# A nanobody interface on cellulose synthase subunit D

## The covered surface

On cellulose synthase subunit D from Nevskiaceae, the starting nanobody covers an exposed loop, the end of a helix and a nonpolar patch that extends onto neighboring strands. Nothing here has been tested in an assay: the structures and all effects on binding are model predictions.

Target sequence: MPEEARSQMDPRSLDYLKQRRPSETVEPLLRALSAELATQVPEGQLRALAYLAGRRFGTQQSIGEIRTLVEFEAFANDVLGRLDWGWMSIEEGTGAVDILHGCAPLQRWFGDGGVPWAPGFFEGMYAEWMRQLGAGERLDVRQILGGTGSAEVMRFRLAHESSFGQ

Starting binder sequence: QVQLVESGGGVVQAGGSLRLSCAASGSTSNIRVAAWYRQAPGNVRRLVAAIPVVLGITNYEDSVRGRFTISRDNAENTVSLQMNSLKPEDTAIYYCNVKVLSGGRGDEYDSWGQGTQVTVSS

Predicted complex (target, then binder):
């Protein structure tokens, strides 16, 4: 039972999966395209392109008049839920805001080869939404590896760009 | 509409401290970002510090980071700038600013105070 130590799936992920209605019409196309891109384009460039695509998507899904992080969570979860892109939650910290994002279908869409770069899309999407909430030019959103306790949950951090090291 | 009144400016010796205060009135629930700007003689108005209402993550001009602290009191609708370790180059007119949501489509406008003079003597 080696998976049981990692089977402490977040309860929010369990609830999401129980109600999900998957569509598989585009997955073979996305997987084939992702595989070819991985042979043609360096991973760092793919992640940068994904980030820009995420910012473009975030612009198209404008936040409007949101006055609290609870209202932002509701907006974001409405967008994600309509698209079957998983769930998200906010954790506030000193000088930073963390975003947990579970059940994003990145492996299903892009295969294992997409997992290293495809999270860049959500970095860009969240960065744009944070900008709309008033984040200054020197704040950015980047994935933080580890520390979620569940393999299907990603962590993204909004913080001053200098806090991410080089 | 939001109206802003600054106070707390004055003359202080280098190394000293001042606390600027900005009282906001009117439709204050629509404020998205509160900020302090400054304008030295012969220069353009520049951002000093900003605090977004929803996110709460402050931004500072590099030259004031670690010396100035912006803060906001929602109950009293005030935005303050604590200025420590003041230098002669901090001499300027300091302006309170808010970015205010107008309508429901993310339209914004700026509202400005009249400014308060800060003079740091050597």
């Amino acid at each position: 039972m080696p998976e049981e130590a990692r089977s402490q799936m977040d309860p929010r992920s369990l609830d999401y999966l129980k109600q999900r209605r998957p569509s598989e019409t585009v997955e073979p196309l996305l997987r084939a395209l992702s595989a070819e891109l991985a042979t043609q384009v360096p991973e760092g460039q793919l992640r940068a392109l994904a980030y820009l695509a995420g910012r473009r998507f975030g612009t198209q899904q404008s936040i409007g008049e949101i006055r609290t992080l609870v209202e932002f969570e509701a907006f974001a979860n409405d967008v994600l839920g309509r698209l079957d892109w998983g769930w998200m939650s906010i954790e506030e910290g000193t000088g930073a805001v963390d975003i947990l994002h579970g059940c994003a279908p990145l492996q299903r869409w892009f295969g294992d080869g997409g997992v290293p770069w495809a999270p860049g899309f959500f970095e860009g999407m969240y960065a744009e939404w944070m900008r709309q909430l008033g984040a200054g030019e020197r704040l950015d959103v980047r994935q933080i590896l580890g520390g979620t306790g569940s393999a299907e949950v990603m962590r993204f951090r909004l913080a001053h760009e200098s806090s991410f090291g080089q | 509409q939001v109206q802003l009144v600054e106070s707390g400016g004055g003359v202080v010796q280098a190394g000293g401290s001042l606390r600027l205060s900005c009282a906001a009135s009117g439709s204050t629930s629509n404020i998205r970002v509160a900020a302090w700007y400054r304008q030295a003689p012969g220069n353009v108005r520049r951002l000093v510090a900003a605090i977004p209402v929803v996110l709460g993550i402050t931004n500072y001009e590099d030259s004031v980071r670690g010396r100035f602290t912006i803060s906001r009191d929602n109950a009293e609708n005030t935005v303050s700038l604590q200025m420590n370790s003041l230098k002669p180059e901090d001499t300027a007119i300091y302006y309170c600013n808010v970015k205010v949501l107008s309508g429901g489509r993310g339209d914004e406008y700026d509202s400005w105070g009249q400014g308060t003079q800060v003079t740091v003597s050597s």

Residues are numbered sequentially along each chain, without an antibody numbering scheme. The target loop includes G64 to T68, and the helix ends with R131, Q132 and L133, just before G134. The binder's CDR1 bridges these two features. CDR2 lies against target L69, L133 and the patch around V97, L139 and L158, while CDR3 touches target E65. Each step mutates the parent, meaning the best design so far.

## CDR3 and CDR1 beside the helix

Step 1 introduces G106A in CDR3, where the glycine has no stable contact with the target. Predicted affinity increases, and the variant becomes the parent. A106 makes no stable contact either, but the pose shifts. The backbone of binder S102 now hydrogen-bonds to target R131, while binder R105 approaches the similarly charged target R55 and R131. Alanine may act indirectly by restricting the loop's flexibility.

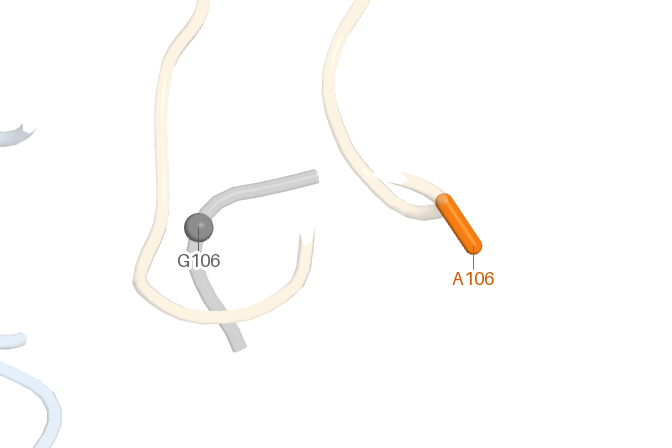
G106A with the old binder overlaid on the new pose and no target residue in range; close-ups show old side chains in gray, new ones in orange and target residues in blue. Dashes in these pictures mark polar contacts in a single prediction; the description keeps to bonds found in a majority of the models.

Step 2 combines R32F in CDR1 with S102G in CDR3. Binder R32 hydrogen-bonds to the backbone of target G64 and Q132 and rests against L133, while S102 makes the backbone bond to R131. The variant is predicted to bind far worse and is discarded. It has no reliable pose. Phenylalanine cannot donate arginine's hydrogen bonds, a plausible cause, although the glycine may also contribute.

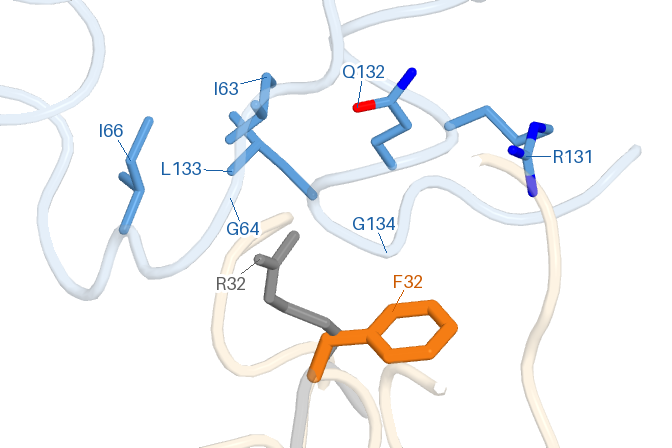
R32F overlaid on the parent's pose, near target G64, I66, Q132 and L133.

Step 3 pairs S102W with R105S. Both original residues meet target R131, the serine through its backbone and the arginine by packing, despite its closeness to the positive charges of R131 and R55. Predicted affinity decreases sharply, so the parent stays. The model cannot place this variant with confidence. Any relief of charge repulsion may be outweighed by tryptophan's bulk or by the lost packing.

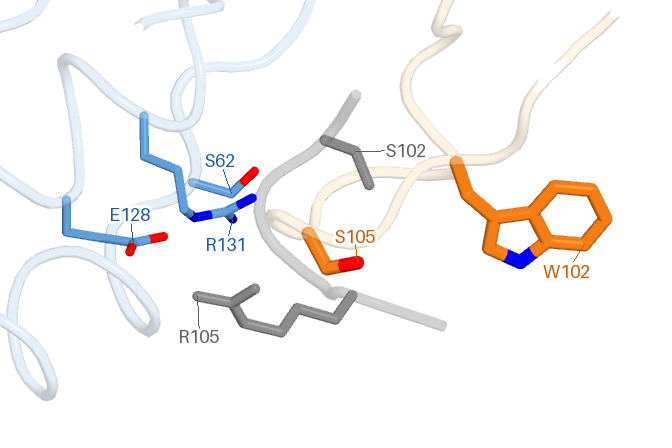
S102W and R105S overlaid on the parent's pose, with target S62, E128 and R131.

In step 4, D107T replaces a CDR3 aspartate that has no persistent target contact. The result is a poorer predicted binder and is not kept. T107 also stays clear of the target, but the pose moves, breaking the bond from binder S102 to target R131 and drawing R105 away from the target arginines. The aspartate may help set the loop's shape.

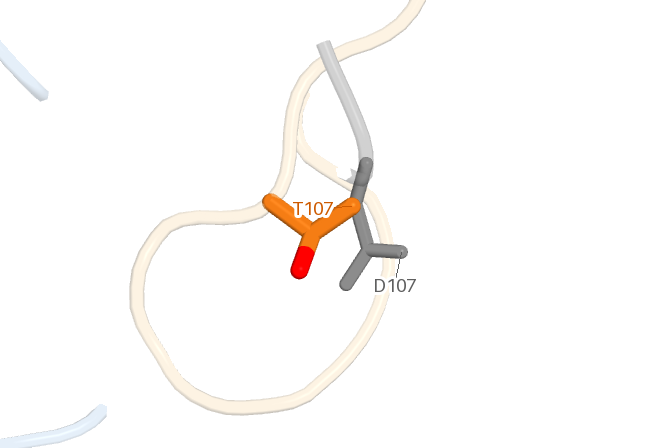
D107T, with no target residue near enough to appear.

## CDR2 and the middle of CDR3

Step 5 makes V54W in CDR2, where valine sits against target R67, T68, L69 and L133. The mutation is predicted to diminish binding greatly and is rejected. No dependable pose emerges. Valine's compact side chain fits between the target loop and helix, where an indole ring probably has too little room.

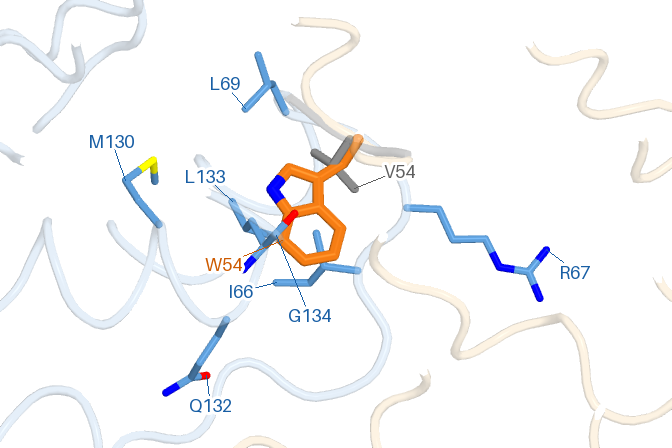
V54W overlaid on the parent's pose, among target I66, R67, L69 and L133.

Step 6 tests G103D at a CDR3 glycine whose backbone hydrogen-bonds to target S62. This variant is predicted to bind worse, leaving the parent in place. D103 finds no lasting partner, and the shifted pose also loses the bond from binder S102 to target R131. The loop may need a backbone conformation that glycine adopts more easily than aspartate.

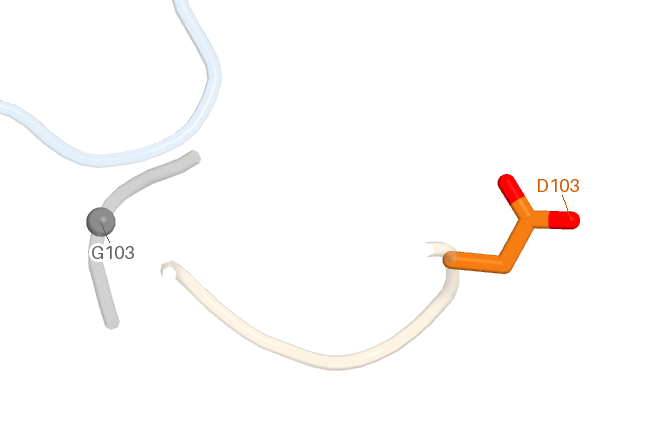
G103D with the old binder overlaid on the new pose and no target residue in range.

Step 7 joins I57L in CDR2 to E108F in CDR3. Binder I57 covers target G95, A96, V97, L139 and L158, and E108 forms a salt bridge with R131. The pair is predicted to boost binding, and both mutations carry forward. L57 keeps contact with G95, V97 and L158, while F108 lies against R131 and Q132. Binder A106 now touches Q132 and takes over from S102 as the backbone partner of R131, and R105 leaves the target arginines. An aromatic ring can suit the long side chains of arginine and glutamine, but neither mutation can be credited alone.

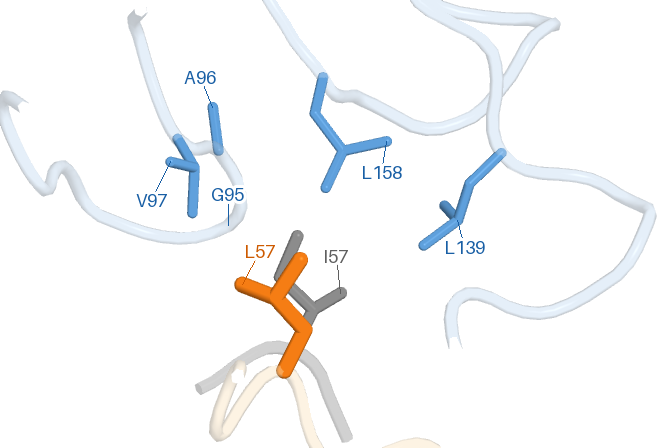
I57L beside target G95, A96, V97, L139 and L158.

Step 8 introduces P52A, replacing a CDR2 proline that only grazes target L133 and G134. The variant is a better predicted binder and becomes the parent. Alanine's contact is just as faint. Elsewhere, binder R32 gains a hydrogen bond to the backbone of target I66, and binder L55 loses touch with L158. Removing the proline ring may let the neighboring loops settle differently.

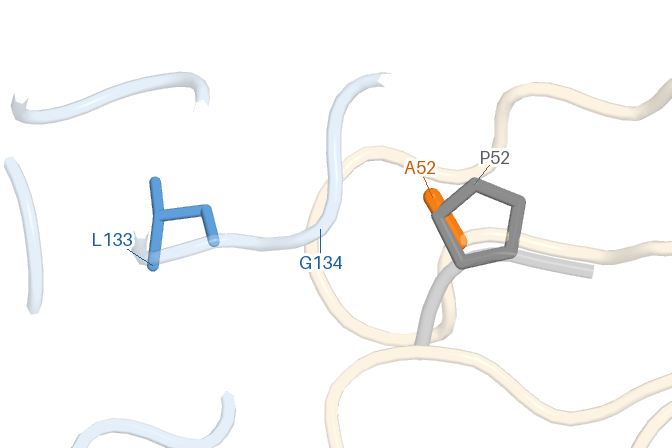
P52A next to target L133 and G134.

## Binder positions 101 and 32

In step 9, L101G removes a CDR3 side chain that rests on target Q132. Predicted affinity is essentially unchanged, and the parent is retained. G101 has no stable contact, binder F108 loses its packing against target R131, and binder L57 picks up L158. The leucine's contact appears dispensable in this setting.

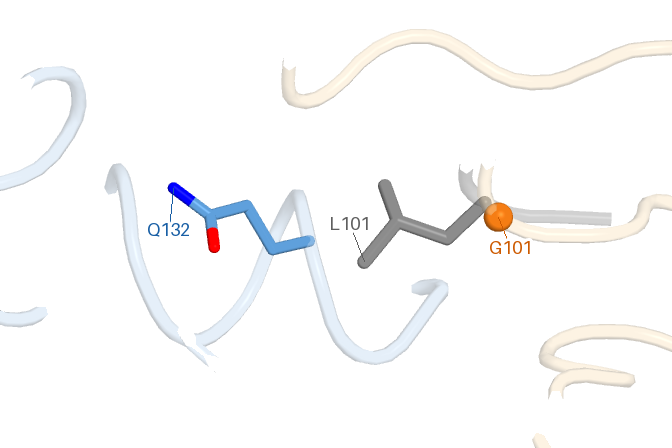
L101G beside target Q132.

Step 10 makes R32V alone. The arginine hydrogen-bonds to the backbone of target G64, I66 and Q132 and lies against Q132 and L133. Predicted affinity decreases steeply, and the mutation is dropped. The model finds no convincing pose. This single change isolates the importance of R32, whose long side chain probably ties the target loop to the helix by reaching backbone carbonyls on both. Valine has neither the reach nor the donor groups.

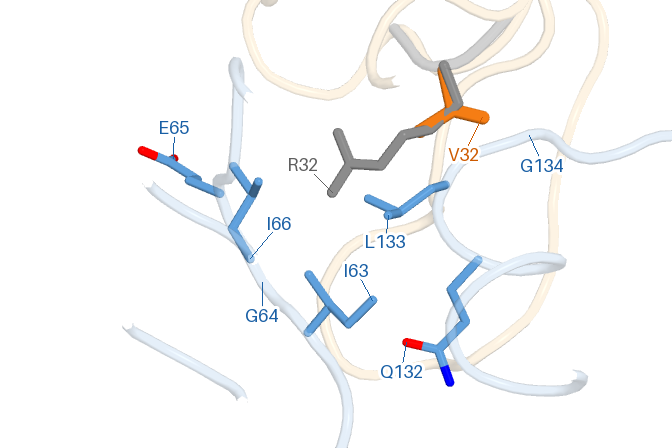
R32V overlaid on the parent's pose, with target G64, I66, Q132 and L133.

Step 11 combines R32F with L101T, changing the same arginine and the leucine that touches target Q132. This is a much poorer predicted binder, and the parent stands. Its placement on the target is again uncertain. Since position 101 tolerates glycine, the missing arginine is the likelier cause, and an aromatic ring seems no substitute for it.

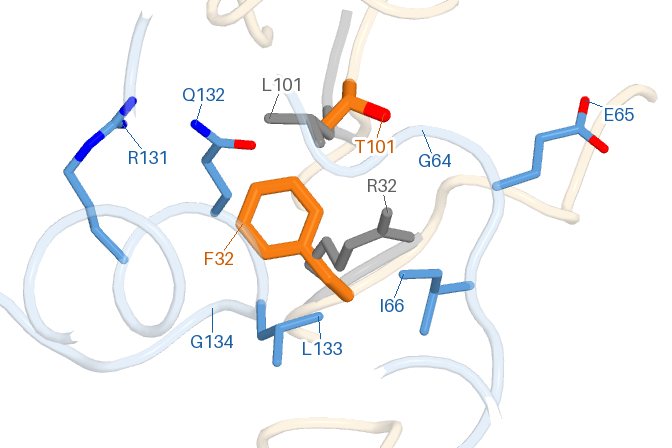
R32F and L101T overlaid on the parent's pose, near target G64, I66, Q132 and L133.

Step 12 introduces L101H and F108Y. Both parent residues contact target Q132, and F108 also contacts R131. Together the mutations are predicted to diminish binding severely, and neither is kept. H101 merely brushes target S62, I63 and Q132. Y108 hydrogen-bonds to the backbone of R131 and Q132, but binder A106 loses its contacts with both. These polar groups may displace a better arrangement, though their separate effects are unknown.

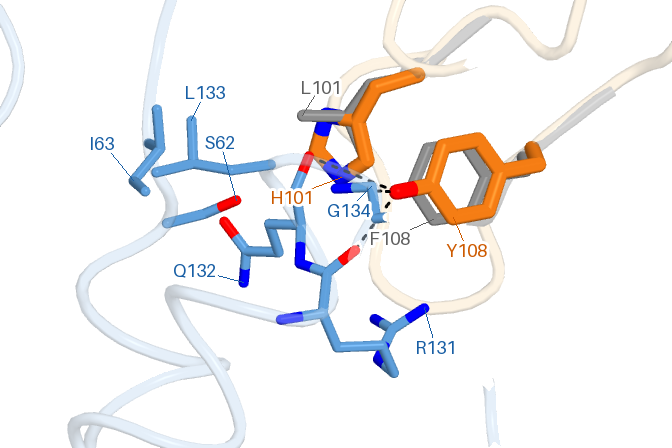
L101H and F108Y with target S62, I63, R131 and Q132.

## The nonpolar patch and the helix face

Step 13 tests L57F, where the parent's leucine touches target G95 and V97. The variant is predicted to bind about as well as the parent, which remains in use. F57 spreads over target A96, V97, L139 and L158, and binder L55 regains L158. The patch seems to accept nonpolar side chains of different sizes without rewarding wider coverage.

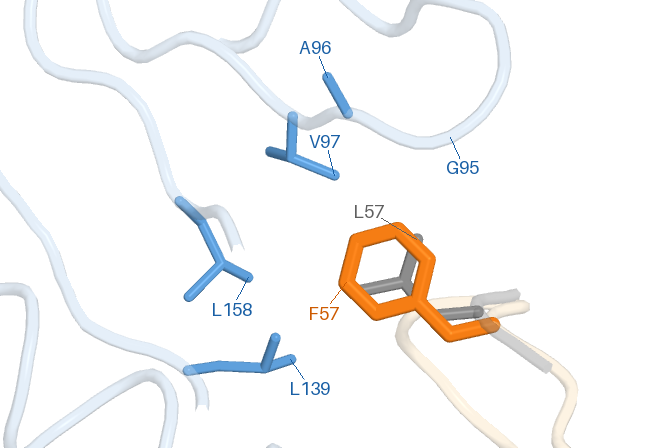
L57F against target G95, A96, V97, L139 and L158.

In step 14, F108P replaces the ring lying on target R131 and Q132. Predicted affinity decreases, and phenylalanine is retained. P108 makes no lasting contact, and binder A106 loses its hold on the same target residues, although L57 gains L158. Proline probably both lacks the reach to the helix and distorts the CDR3 backbone.

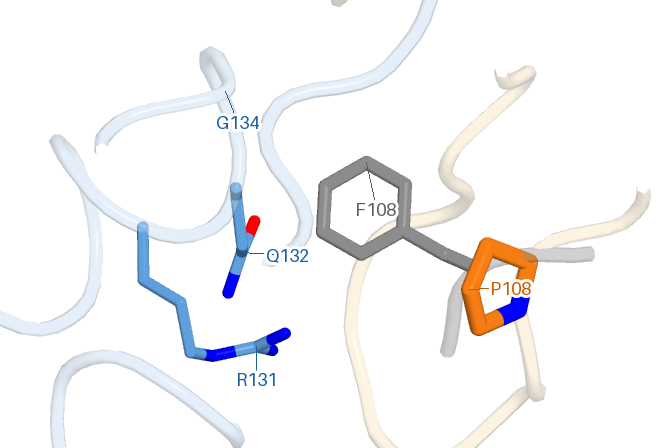
F108P near target R131, Q132 and G134.

Step 15 applies L57I and F108E, restoring the starting residues in place of the leucine on target G95 and V97 and the phenylalanine on R131 and Q132. Predicted affinity holds roughly level, so the parent is unchanged. I57 touches target L139, E108 recovers its salt bridge with R131, and binder S102 replaces A106 as that arginine's backbone partner. The advantage seen in step 7 thus does not reappear with A52 present. R131 may be served comparably by an acid or an aromatic ring.

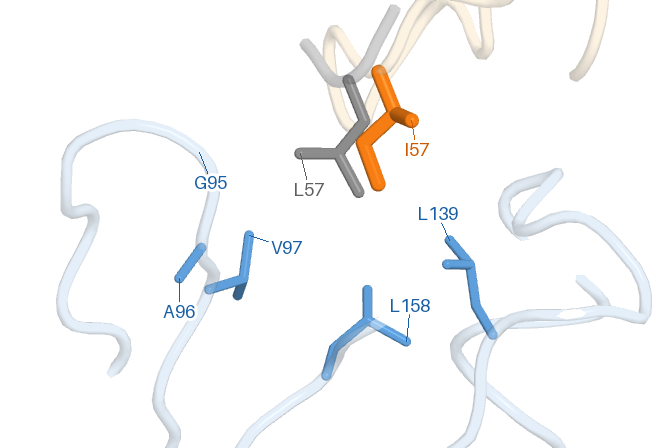
L57I beside target G95, A96, V97, L139 and L158.

Step 16 pairs L101S with F108A, shortening the side chains that meet target Q132 and, for F108, R131. The variant is predicted to bind worse and is set aside. Neither new residue holds a contact. Binder S102 and G103 form backbone bonds to target G64 and R131, respectively, but A106 loses its contacts and R32 stops packing against Q132. Given the neutral L101G result, the loss more plausibly comes from alanine at 108, which offers neither a ring nor a charge.

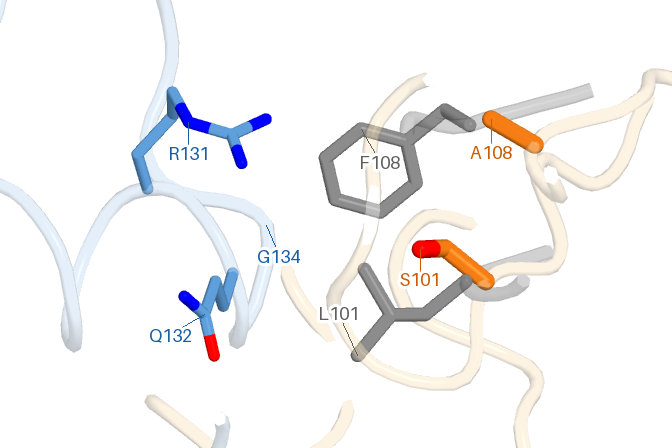
L101S and F108A near target R131, Q132 and G134.

## CDR1 against the target loop

Step 17 combines N30F in CDR1 with V100I in CDR3. Binder N30 only skims target G64 and E65, and V100 has no stable target contact. Predicted affinity increases, and this variant becomes the parent. F30 packs against G64 and E65, while I100 remains out of contact. Binder S29 trades a hydrogen bond to target E65 for packing on R67, and both R32 and V54 lose contact with I66. A flat ring may suit the backbone exposed at glycine, although an indirect contribution from I100 cannot be excluded.

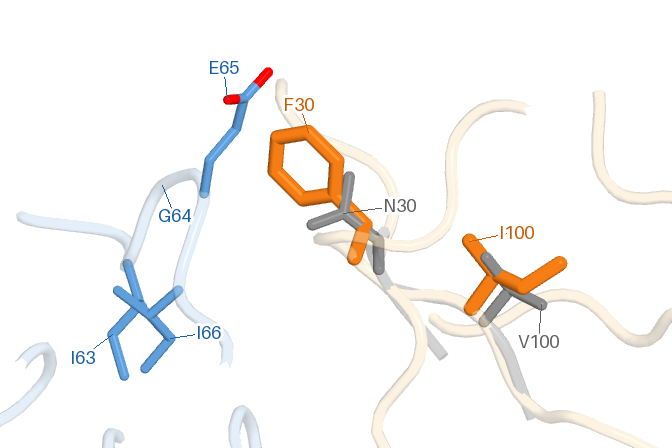
N30F and V100I with target I63, G64, E65 and I66.

Step 18 introduces F30K and F108W, replacing the rings on target G64 and E65 and on R131 and Q132. The pair is predicted to diminish binding and is not adopted. K30 touches G64 but forms no salt bridge with E65, and W108 lies on Q132 and G134, away from R131. Binder R32 and V54 regain target I66, while S29 loses R67. Reduced coverage of the loop or of R131 could account for the decline.

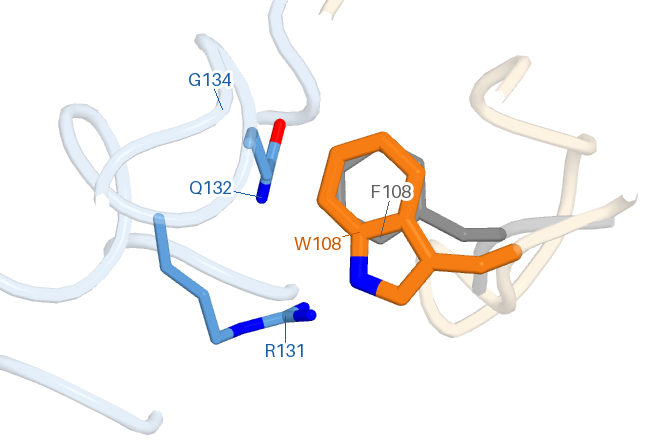
F108W beside target R131, Q132 and G134.

## The assembled interface

The best design is the step 17 variant, carrying N30F, P52A, I57L, V100I, G106A and E108F. It is predicted to bind far better than the starting nanobody, and its interface is modelled with confidence.

Final binder sequence: QVQLVESGGGVVQAGGSLRLSCAASGSTSFIRVAAWYRQAPGNVRRLVAAIAVVLGLTNYEDSVRGRFTISRDNAENTVSLQMNSLKPEDTAIYYCNVKILSGGRADFYDSWGQGTQVTVSS

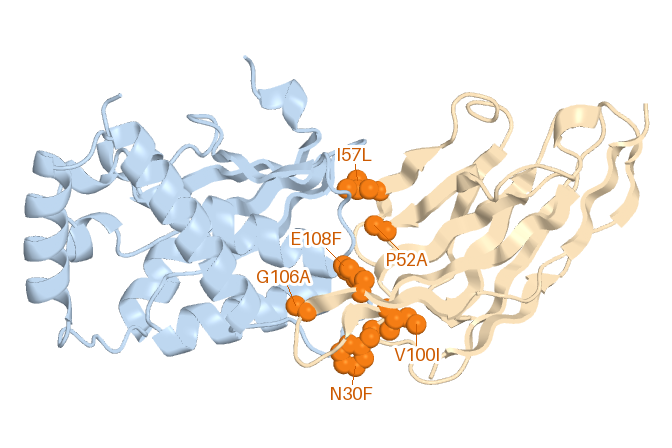
The whole final complex, with the target in pale blue, the binder in pale orange and side chains that differ from the start as orange spheres.

The predictions favor a binder that spans the target loop and the helix end. The clearest requirements are arginine at binder position 32, donating hydrogen bonds to the backbone of target G64 and Q132, and a compact nonpolar residue such as valine at 54, against target R67 to L69 and L133. Phenylalanine at 30, introduced together with I100, suits target G64 and E65. At 108, phenylalanine can cover target R131 and Q132, with glutamate an apparent alternative. Alanine is favored at 52 over proline and at 106 over glycine, probably through loop shape. Position 57 accepts several nonpolar side chains, and position 101 can do without its leucine.

The predictions argue against replacing R32 with a nonpolar residue, crowding position 54, or putting proline at 108. They also disfavor G103D and D107T, which shift the pose, and the paired changes S102W with R105S, L101H with F108Y, L101S with F108A, and F30K with F108W.